The target is a MIP18 family-like domain-containing protein from Pseudomonadota, and the chain used here may be just one domain of it.

Target sequence: MIRAEAMSEPENATVCDSIRDALRMIIDPELGRNIVDLGLIYDVSVEDGGIAHVTMTTTTKGCPASEYLKEAVRNCVWYVPGVEYAEVRLTYEPAWTPDMMAG

The binder is a nanobody, numbered sequentially along its chain rather than by an antibody scheme.

Starting sequence: QVQLQESGGGLVQAGGSLRLSCAVSGSSFIILLVDWYRQAPGKQRELVASLKIVGGADYADSVKGRFTITRDNAKNTVYLQMNSLKPEDTAVYYCHAVAMPAGSYGKPYDYWGQGTQVTVSS

Modelled complex:
Amino acid sequence: MIRAEAMSEPENATVCDSIRDALRMIIDPELGRNIVDLGLIYDVSVEDGGIAHVTMTTTTKGCPASEYLKEAVRNCVWYVPGVEYAEVRLTYEPAWTPDMMAG
Amino acid sequence: QVQLQESGGGLVQAGGSLRLSCAVSGSSFIILLVDWYRQAPGKQRELVASLKIVGGADYADSVKGRFTITRDNAKNTVYLQMNSLKPEDTAVYYCHAVAMPAGSYGKPYDYWGQGTQVTVSS
Repeated sequence: MIRAEAMSEPENATVCDSIRDALRMIIDPELGRNIVDLGLIYDVSVEDGGIAHVTMTTTTKGCPASEYLKEAVRNCVWYVPGVEYAEVRLTYEPAWTPDMMAG
Repeated sequence: QVQLQESGGGLVQAGGSLRLSCAVSGSSFIILLVDWYRQAPGKQRELVASLKIVGGADYADSVKGRFTITRDNAKNTVYLQMNSLKPEDTAVYYCHAVAMPAGSYGKPYDYWGQGTQVTVSS
């Protein structure tokens, strides 16, 4: 369910695209591909005031790299134009599968 | 470990142009932001131009329209094109980057170059 605040301004959708573009710079250390193409980014939304919400997963639940990836995502999103603050949520619902990879 | 190396400084007449380069080297890293700062004698270091990971170039009012920051991701190099130079542009120019090196656990660090002198004569 998309929250009304996240969809209230057209510029927020453009900022969401910029967030996804920036996140392609983050490489999963286990598979060596960027985390967007791996399907690890489940959702990106931006509220009024530039509050970004990213929902992500990892390829393996409880993976040692999960905190690294979460922090890398948070810091990366913080530097995207139009983002004032970034909240990142890690979830395994649904669990990641290889079918989620692009291409 | 990320290292920054500036080049392209020198002496130029007012109205002339220079292109500064900042080569970023090291093991695997993600660059979040690259800035150019300058510091004239007796003055505080000031931000001149900033380039974010995607889009977003921003400039100090004093250089807007004259300076352009760009990057070449294949060379991990950021450029500052300085046109219509004025004597008040005389300063040491510093490259600054915020980057996440491999093994940082997603934590970014600040990196600075050694600086390059730009001198604009009238």

The site spans two helical stretches of the target, around Ala22 and Asn75, and the adjoining loop residues Ile26, Val80 and Pro81. All three of the nanobody's binding loops, CDR1 to CDR3, reach it. Every structure and every shift in binding here is computed, not measured. Each variant is compared with the parent sequence, the best design up to that point.

Problem. Lys52Arg in CDR2 and Pro101Leu in CDR3: keep or toss, binding-wise?

Solution. Keep; predicted binding improves, and both enter the parent sequence. Arg52 rests against target Pro81 as lysine does, preserving the positive charge, while position 101 has no steady contact in either form. The contacts do not explain the gain.

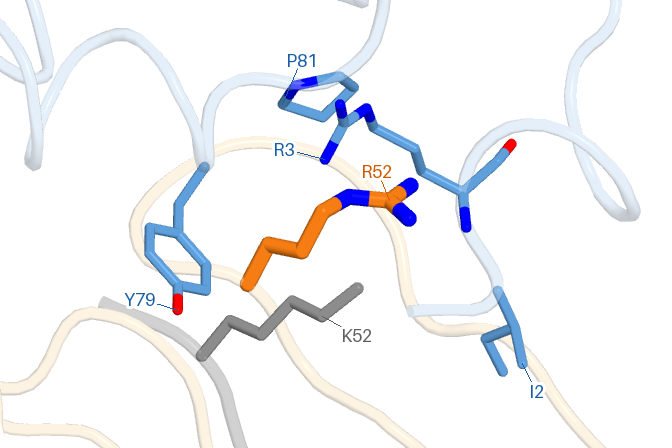
Lys52Arg near target Tyr79 and Pro81, with the old side chain gray, the new one orange and target residues blue. Throughout, dashed lines are the polar contacts of just the one model drawn; the text follows the consensus of the predictions, so the two can differ.

Problem. Do Ile53Phe in CDR2 and Val98Ile in CDR3 make this a weaker binder?

Solution. Yes, much weaker by prediction, with no reliable docking. In the parent, Ile53 fits against target Ala22, Met25 and Tyr79, and Val98 also meets Tyr79. Both replacements are larger, so crowding is plausible.

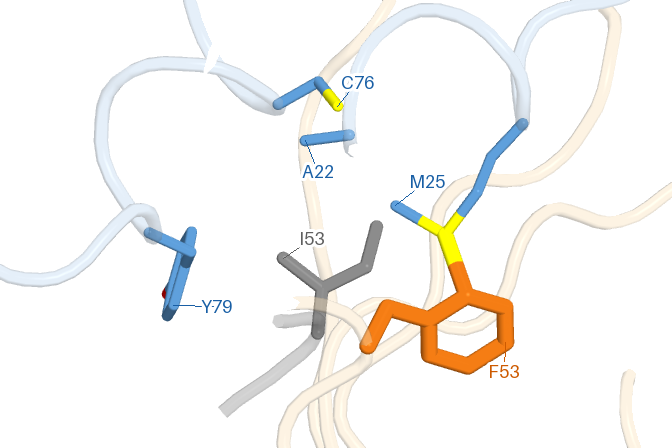
Ile53Phe with target Ala22, Met25, Cys76 and Tyr79.

Problem. Predict the direction in which Ser50Lys, Val54Leu and Gly55Ala, all in CDR2, shift affinity.

Solution. Downward; predicted affinity drops steeply, and the pose becomes uncertain. The parent's Val54 nestles among target Ser18, Asp21, Ala22 and Val80, Gly55 grazes Pro81, and Ser50 has no steady partner. This loop may have little room for added bulk.

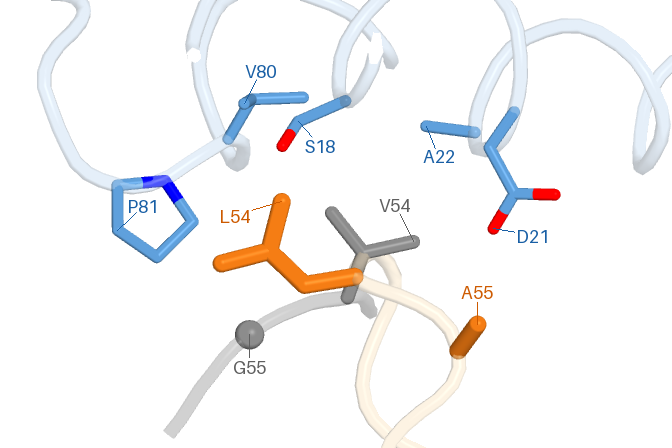
Val54Leu and Gly55Ala with target Ser18, Asp21, Ala22, Val80 and Pro81.

Problem. Are Met100Phe and Gly106Ala in CDR3 tolerated without loss of affinity?

Solution. No, a large loss is predicted, and no convincing complex emerges. In the parent, Met100 lies against target Ala72, and the Gly106 backbone hydrogen-bonds to target Asn75. A rigid ring may fit poorly, or alanine may disfavor a backbone shape open to glycine.

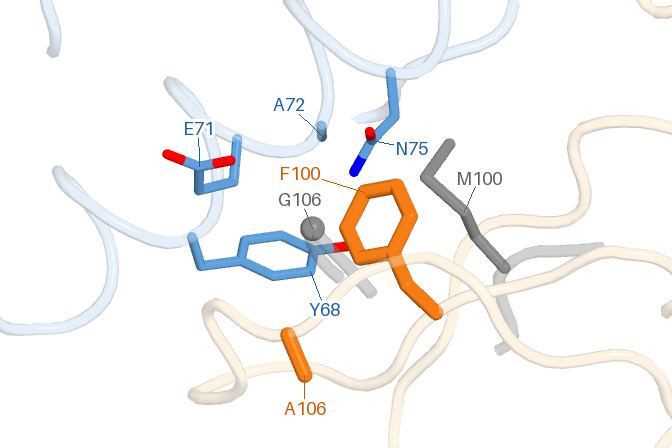
Met100Phe and Gly106Ala with target Tyr68, Glu71, Ala72 and Asn75.

Problem. If Ile30Tyr and Leu33Gly in CDR1 and Asp58Ser in CDR2 were adopted, would they be worth keeping?

Solution. No, modelled binding declines sharply, leaving no trustworthy pose. The parent's Ile30 covers target Met25 and Ile26, Leu33 brushes Met1 and Tyr79, and Asp58 touches Ala6. Tyrosine may be too bulky for that nonpolar patch, and glycine may loosen CDR1.

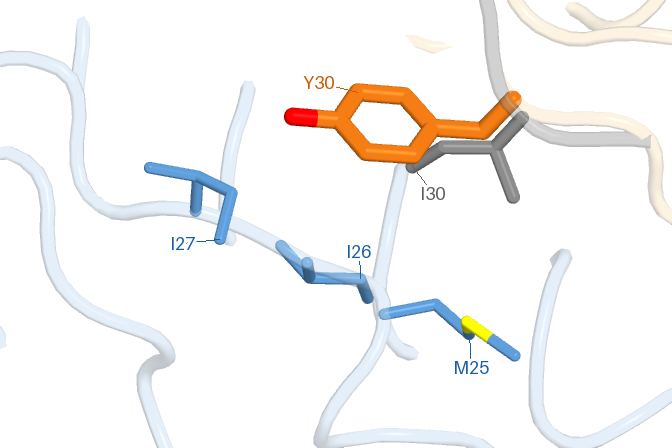
Ile30Tyr overlaid on the parent's pose, with target Met25, Ile26 and Ile27.

Problem. Tyr105Thr and Pro108Tyr in CDR3: keep or toss?

Solution. Toss; predicted binding is far worse, and the binder's placement is unclear. The parent sets Tyr105 against target Tyr68 and Ala72, and Pro108 against Asn75. Giving up a broad ring at one position and proline's rigidity at the other could unsettle the loop.

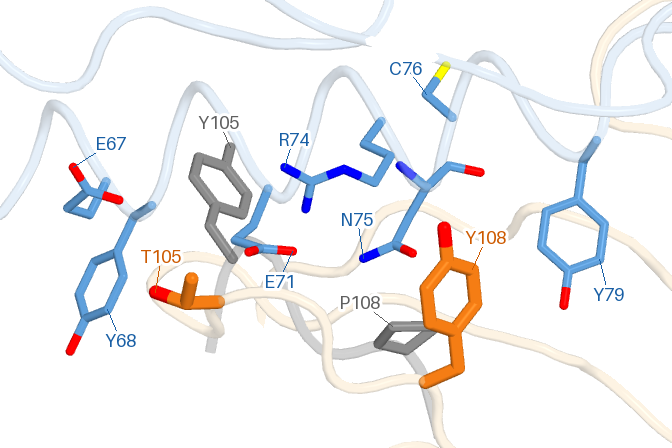
Tyr105Thr and Pro108Tyr overlaid on the parent's pose, near target Tyr68, Glu71, Asn75 and Tyr79.

Problem. Do Leu33Lys in CDR1 and Met100Ile in CDR3 weaken binding?

Solution. No, it is predicted to be much stronger, and both are carried forward. Where Leu33 only skims target Met1 and Tyr79, Lys33 packs against Tyr79. Ile100 retains the contact with target Ala72, and binder Leu32 adds one with Asn75. Lysine's long chain may suit the aromatic ring, and isoleucine is less floppy than methionine, but their contributions cannot be separated.

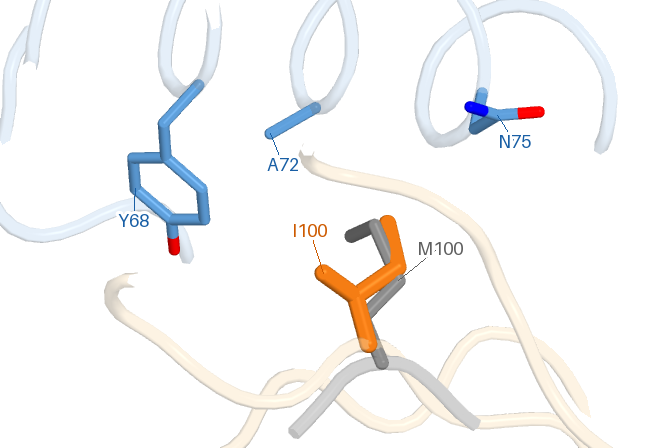
Met100Ile with target Tyr68, Ala72 and Asn75.

Problem. Which way does affinity move with Leu32Trp in CDR1 plus Gly106Ile and Lys107Arg in CDR3?

Solution. Far downward in the prediction, which finds no dependable pose. The parent's Leu32 sits against target Asn75, Cys76 and Tyr79, while Gly106 bonds to Asn75 and Lys107 grazes it. Tryptophan and isoleucine both add considerable bulk around that one asparagine and may overfill the space.

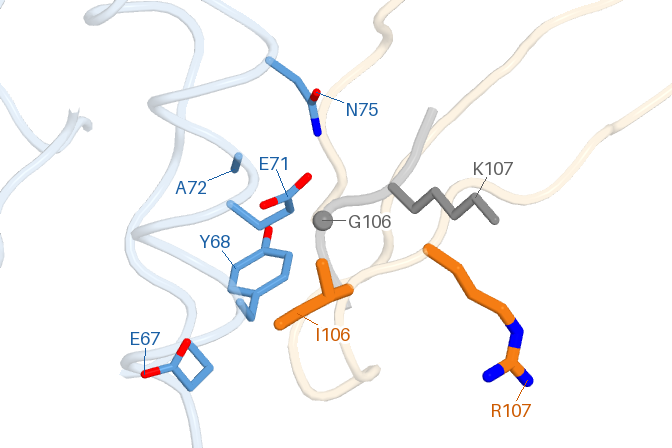
Gly106Ile and Lys107Arg with target Tyr68, Glu71, Ala72 and Asn75.

Problem. Is Leu32Ile tolerated together with Gly106Ile?

Solution. No, computed affinity falls heavily, and the docking is again doubtful. Isoleucine matches leucine in size but branches nearer the backbone, which may spoil the fit against target Cys76 and Tyr79. Alternatively, replacing Gly106 may be enough to disrupt the hydrogen bond to Asn75.

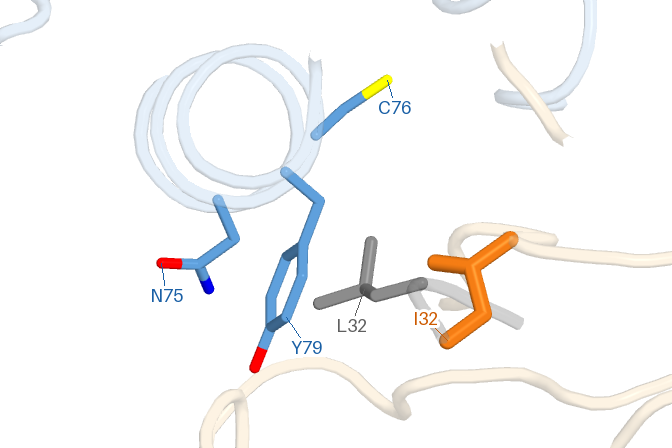
Leu32Ile with target Asn75, Cys76 and Tyr79.

Problem. Would Leu32Phe and Ile100Leu be worth adopting?

Solution. No, predicted binding declines greatly, with no settled pose. The parent's Leu32 and Ile100 press on the same target helix, around Cys76 and at Ala72 respectively. Both replacements are hydrophobic, which suggests that shape matters as well as greasiness.

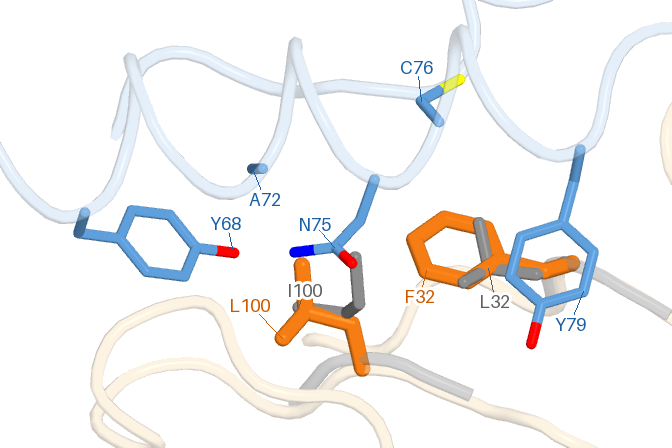
Leu32Phe and Ile100Leu with target Tyr68, Ala72, Asn75, Cys76 and Tyr79.

Problem. Ile30His and Gly106Glu: keep or toss?

Solution. Toss; expected binding is much worse, and the complex cannot be placed reliably. Histidine brings a polar ring to where Ile30 meets target Met25 and Ile26. Glutamate brings bulk and charge to where Gly106 bonds to Asn75. Either could be responsible.

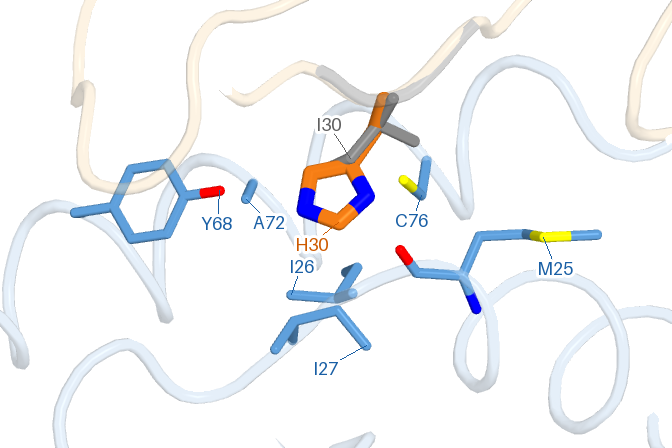
Ile30His overlaid on the parent's pose, with target Met25, Ile26, Ala72 and Cys76.

Problem. Do Leu32Met and Ile53Gln make a weaker binder?

Solution. Yes, far weaker as modelled, without a credible pose. In the parent, Leu32 and Ile53 both lean on target Tyr79, and Ile53 also covers Ala22 and Met25. Polar glutamine probably suits that surface poorly, and methionine may not reproduce leucine's branched shape.

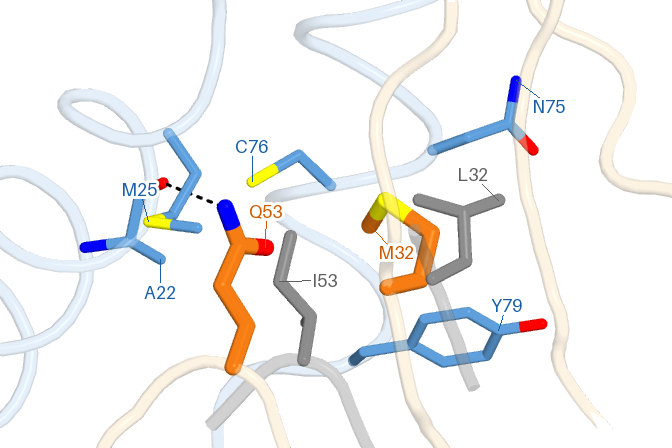
Ile53Gln and Leu32Met with target Ala22, Met25, Asn75, Cys76 and Tyr79.

Problem. Predict how Leu32Tyr and Val98Tyr shift affinity.

Solution. Downward; affinity likely drops a long way, and no clear pose remains. The parent's Leu32 packs against target Tyr79, which Val98 touches only lightly. Two new rings beside that tyrosine may compete for space rather than stack.

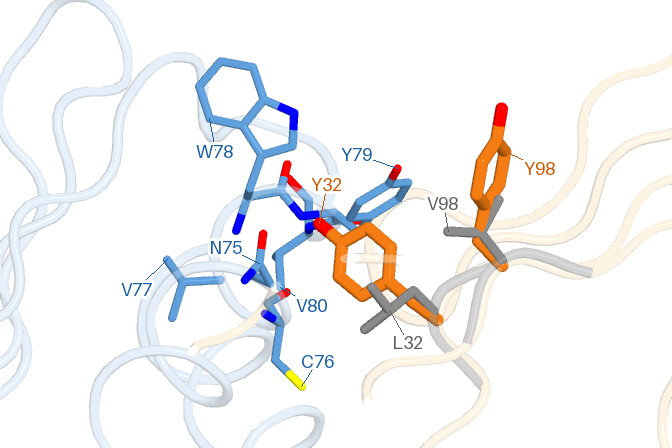
Leu32Tyr and Val98Tyr overlaid on the parent's pose, with target Asn75 through Val80.

Problem. Are Val54Thr and Gly55Leu tolerated?

Solution. No, much of the predicted affinity is lost, along with any definite pose. Threonine mimics valine's shape but offers a hydroxyl to a site that includes target Ala22 and Val80. Leucine may crowd target Pro81, which Gly55 just reaches.

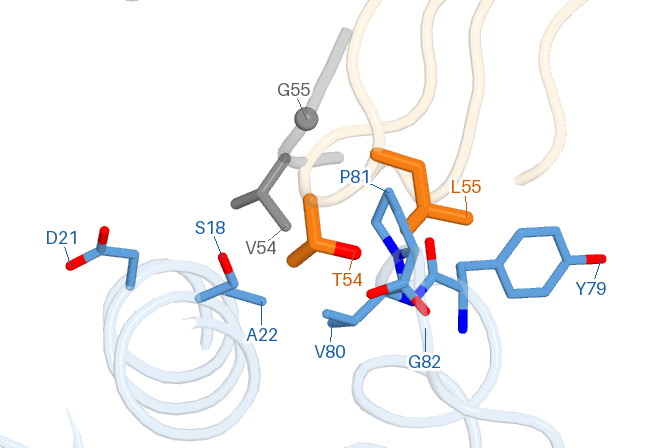
Val54Thr and Gly55Leu overlaid on the parent's pose, with target Ser18, Ala22, Val80 and Pro81.

Problem. Would Gly56Ser and Ala57Pro in CDR2 be worth keeping?

Solution. Yes, predicted binding improves, and both join the parent sequence. Neither position contacts the target steadily, before or after. Elsewhere, binder Val98 settles against target Tyr79, while Ile30 loses its contact with Met25. Both changes restrict the backbone, so a stiffer loop is a possible explanation.

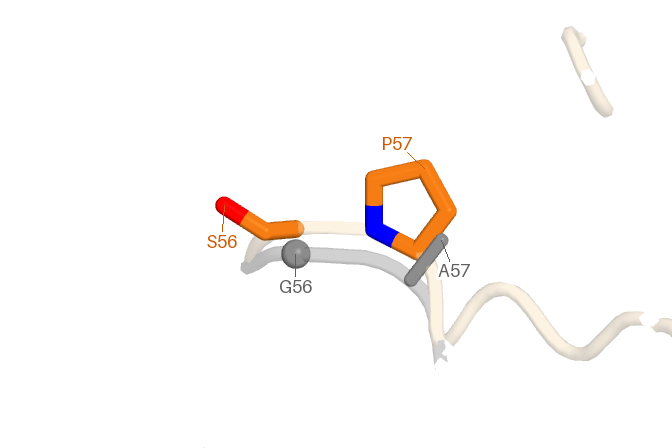
Gly56Ser and Ala57Pro, with no target residue close enough to draw.

Problem. Val54Leu and Gly55Tyr: keep or toss?

Solution. Toss; computed binding worsens greatly, though a pose is still obtained. Leu54 keeps target Ser18 and picks up Pro81, but gives up valine's contacts with Asp21, Ala22 and Val80. Tyr55 packs against Pro81, which glycine merely grazes. The larger pair seems to displace the loop from valine's niche.

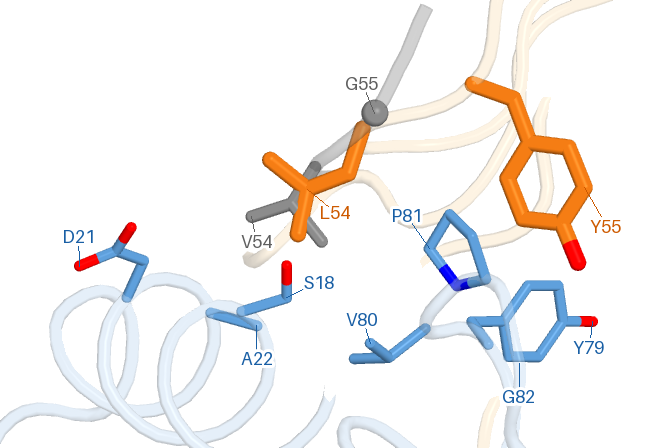
Val54Leu and Gly55Tyr with target Ser18, Asp21, Ala22, Val80 and Pro81.

Problem. Do Val34Thr in CDR1 and Lys107Leu in CDR3 weaken binding?

Solution. No, predicted binding is about the same, and the parent sequence stays. Position 34 has no steady contact either way. Lys107 brushes target Glu71 and Asn75, whereas Leu107 packs against Glu71. Closer packing may offset the loss of a positive charge near that acid.

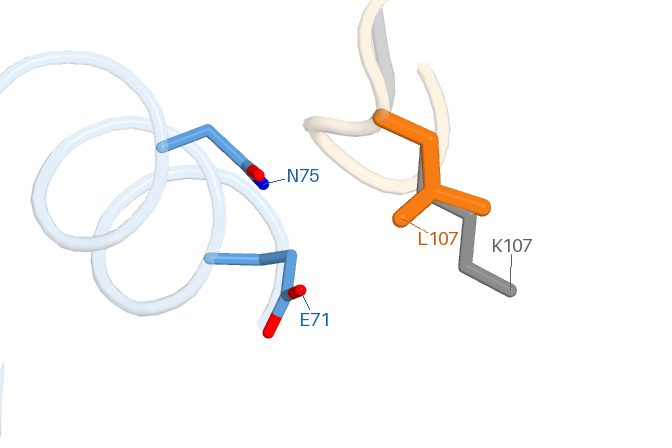
Lys107Leu with target Glu71 and Asn75.

Problem. In which direction do Ala99Ile, Leu101Ala and Lys107Arg in CDR3 shift affinity?

Solution. Upward; predicted affinity rises, and all three are kept. Positions 99 and 101 have no steady contact before or after. Arg107 packs against target Glu71, which lysine touches only faintly, and may combine close fit with complementary charge. It is not tested alone, but its presence here suggests that the earlier loss alongside Leu32Trp and Gly106Ile stems from those partners.

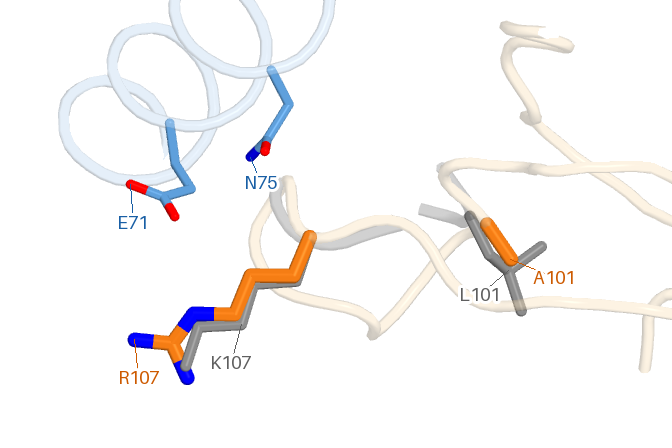
Lys107Arg and Leu101Ala with target Glu71 and Asn75.

This variant is the best overall, with a confidently modelled interface and far better predicted binding than the start. Its net changes are Leu33Lys, Lys52Arg, Gly56Ser, Ala57Pro, Ala99Ile, Met100Ile, Pro101Ala and Lys107Arg.

Final sequence: QVQLQESGGGLVQAGGSLRLSCAVSGSSFIILKVDWYRQAPGKQRELVASLRIVGSPDYADSVKGRFTITRDNAKNTVYLQMNSLKPEDTAVYYCHAVIIAAGSYGRPYDYWGQGTQVTVSS

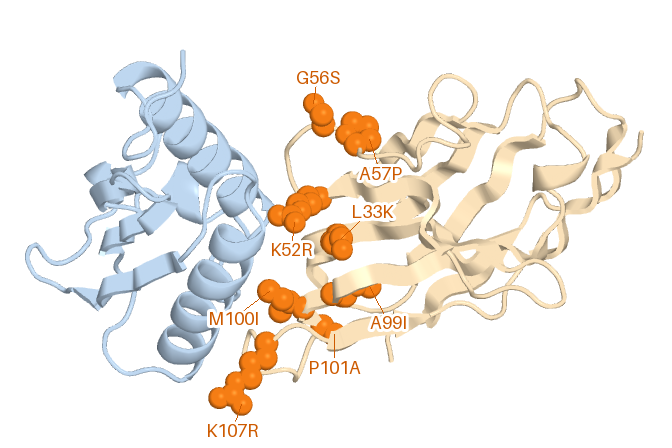
The final complex, with the target pale blue, the binder pale orange and side chains that differ from the start as orange spheres.

What does this target want? The predictions favor moderately sized aliphatic side chains at the center: binder Ile30 on target Ile26, Leu32 on Cys76 and Tyr79, Ile53 on Ala22 and Met25, Val54 among Ser18, Asp21, Ala22 and Val80, Val98 on Tyr79, and Ile100 on Ala72. They favor Gly106, whose backbone bonds to target Asn75, with Pro108 alongside. Around this core they favor long, positively charged side chains: Lys33 on target Tyr79, Arg52 on Pro81 and Arg107 on Glu71. Framework Asn73 also meets target Met25.

The predictions disfavor variants that put rings or polar groups at the aliphatic positions, or replace Gly55 or Gly106, and even conservative swaps in the core appear risky. Because changes always come in groups, these are patterns rather than verdicts on single residues. The favored course is to preserve the closely fitted center and refine the rim and the loop positions that support it.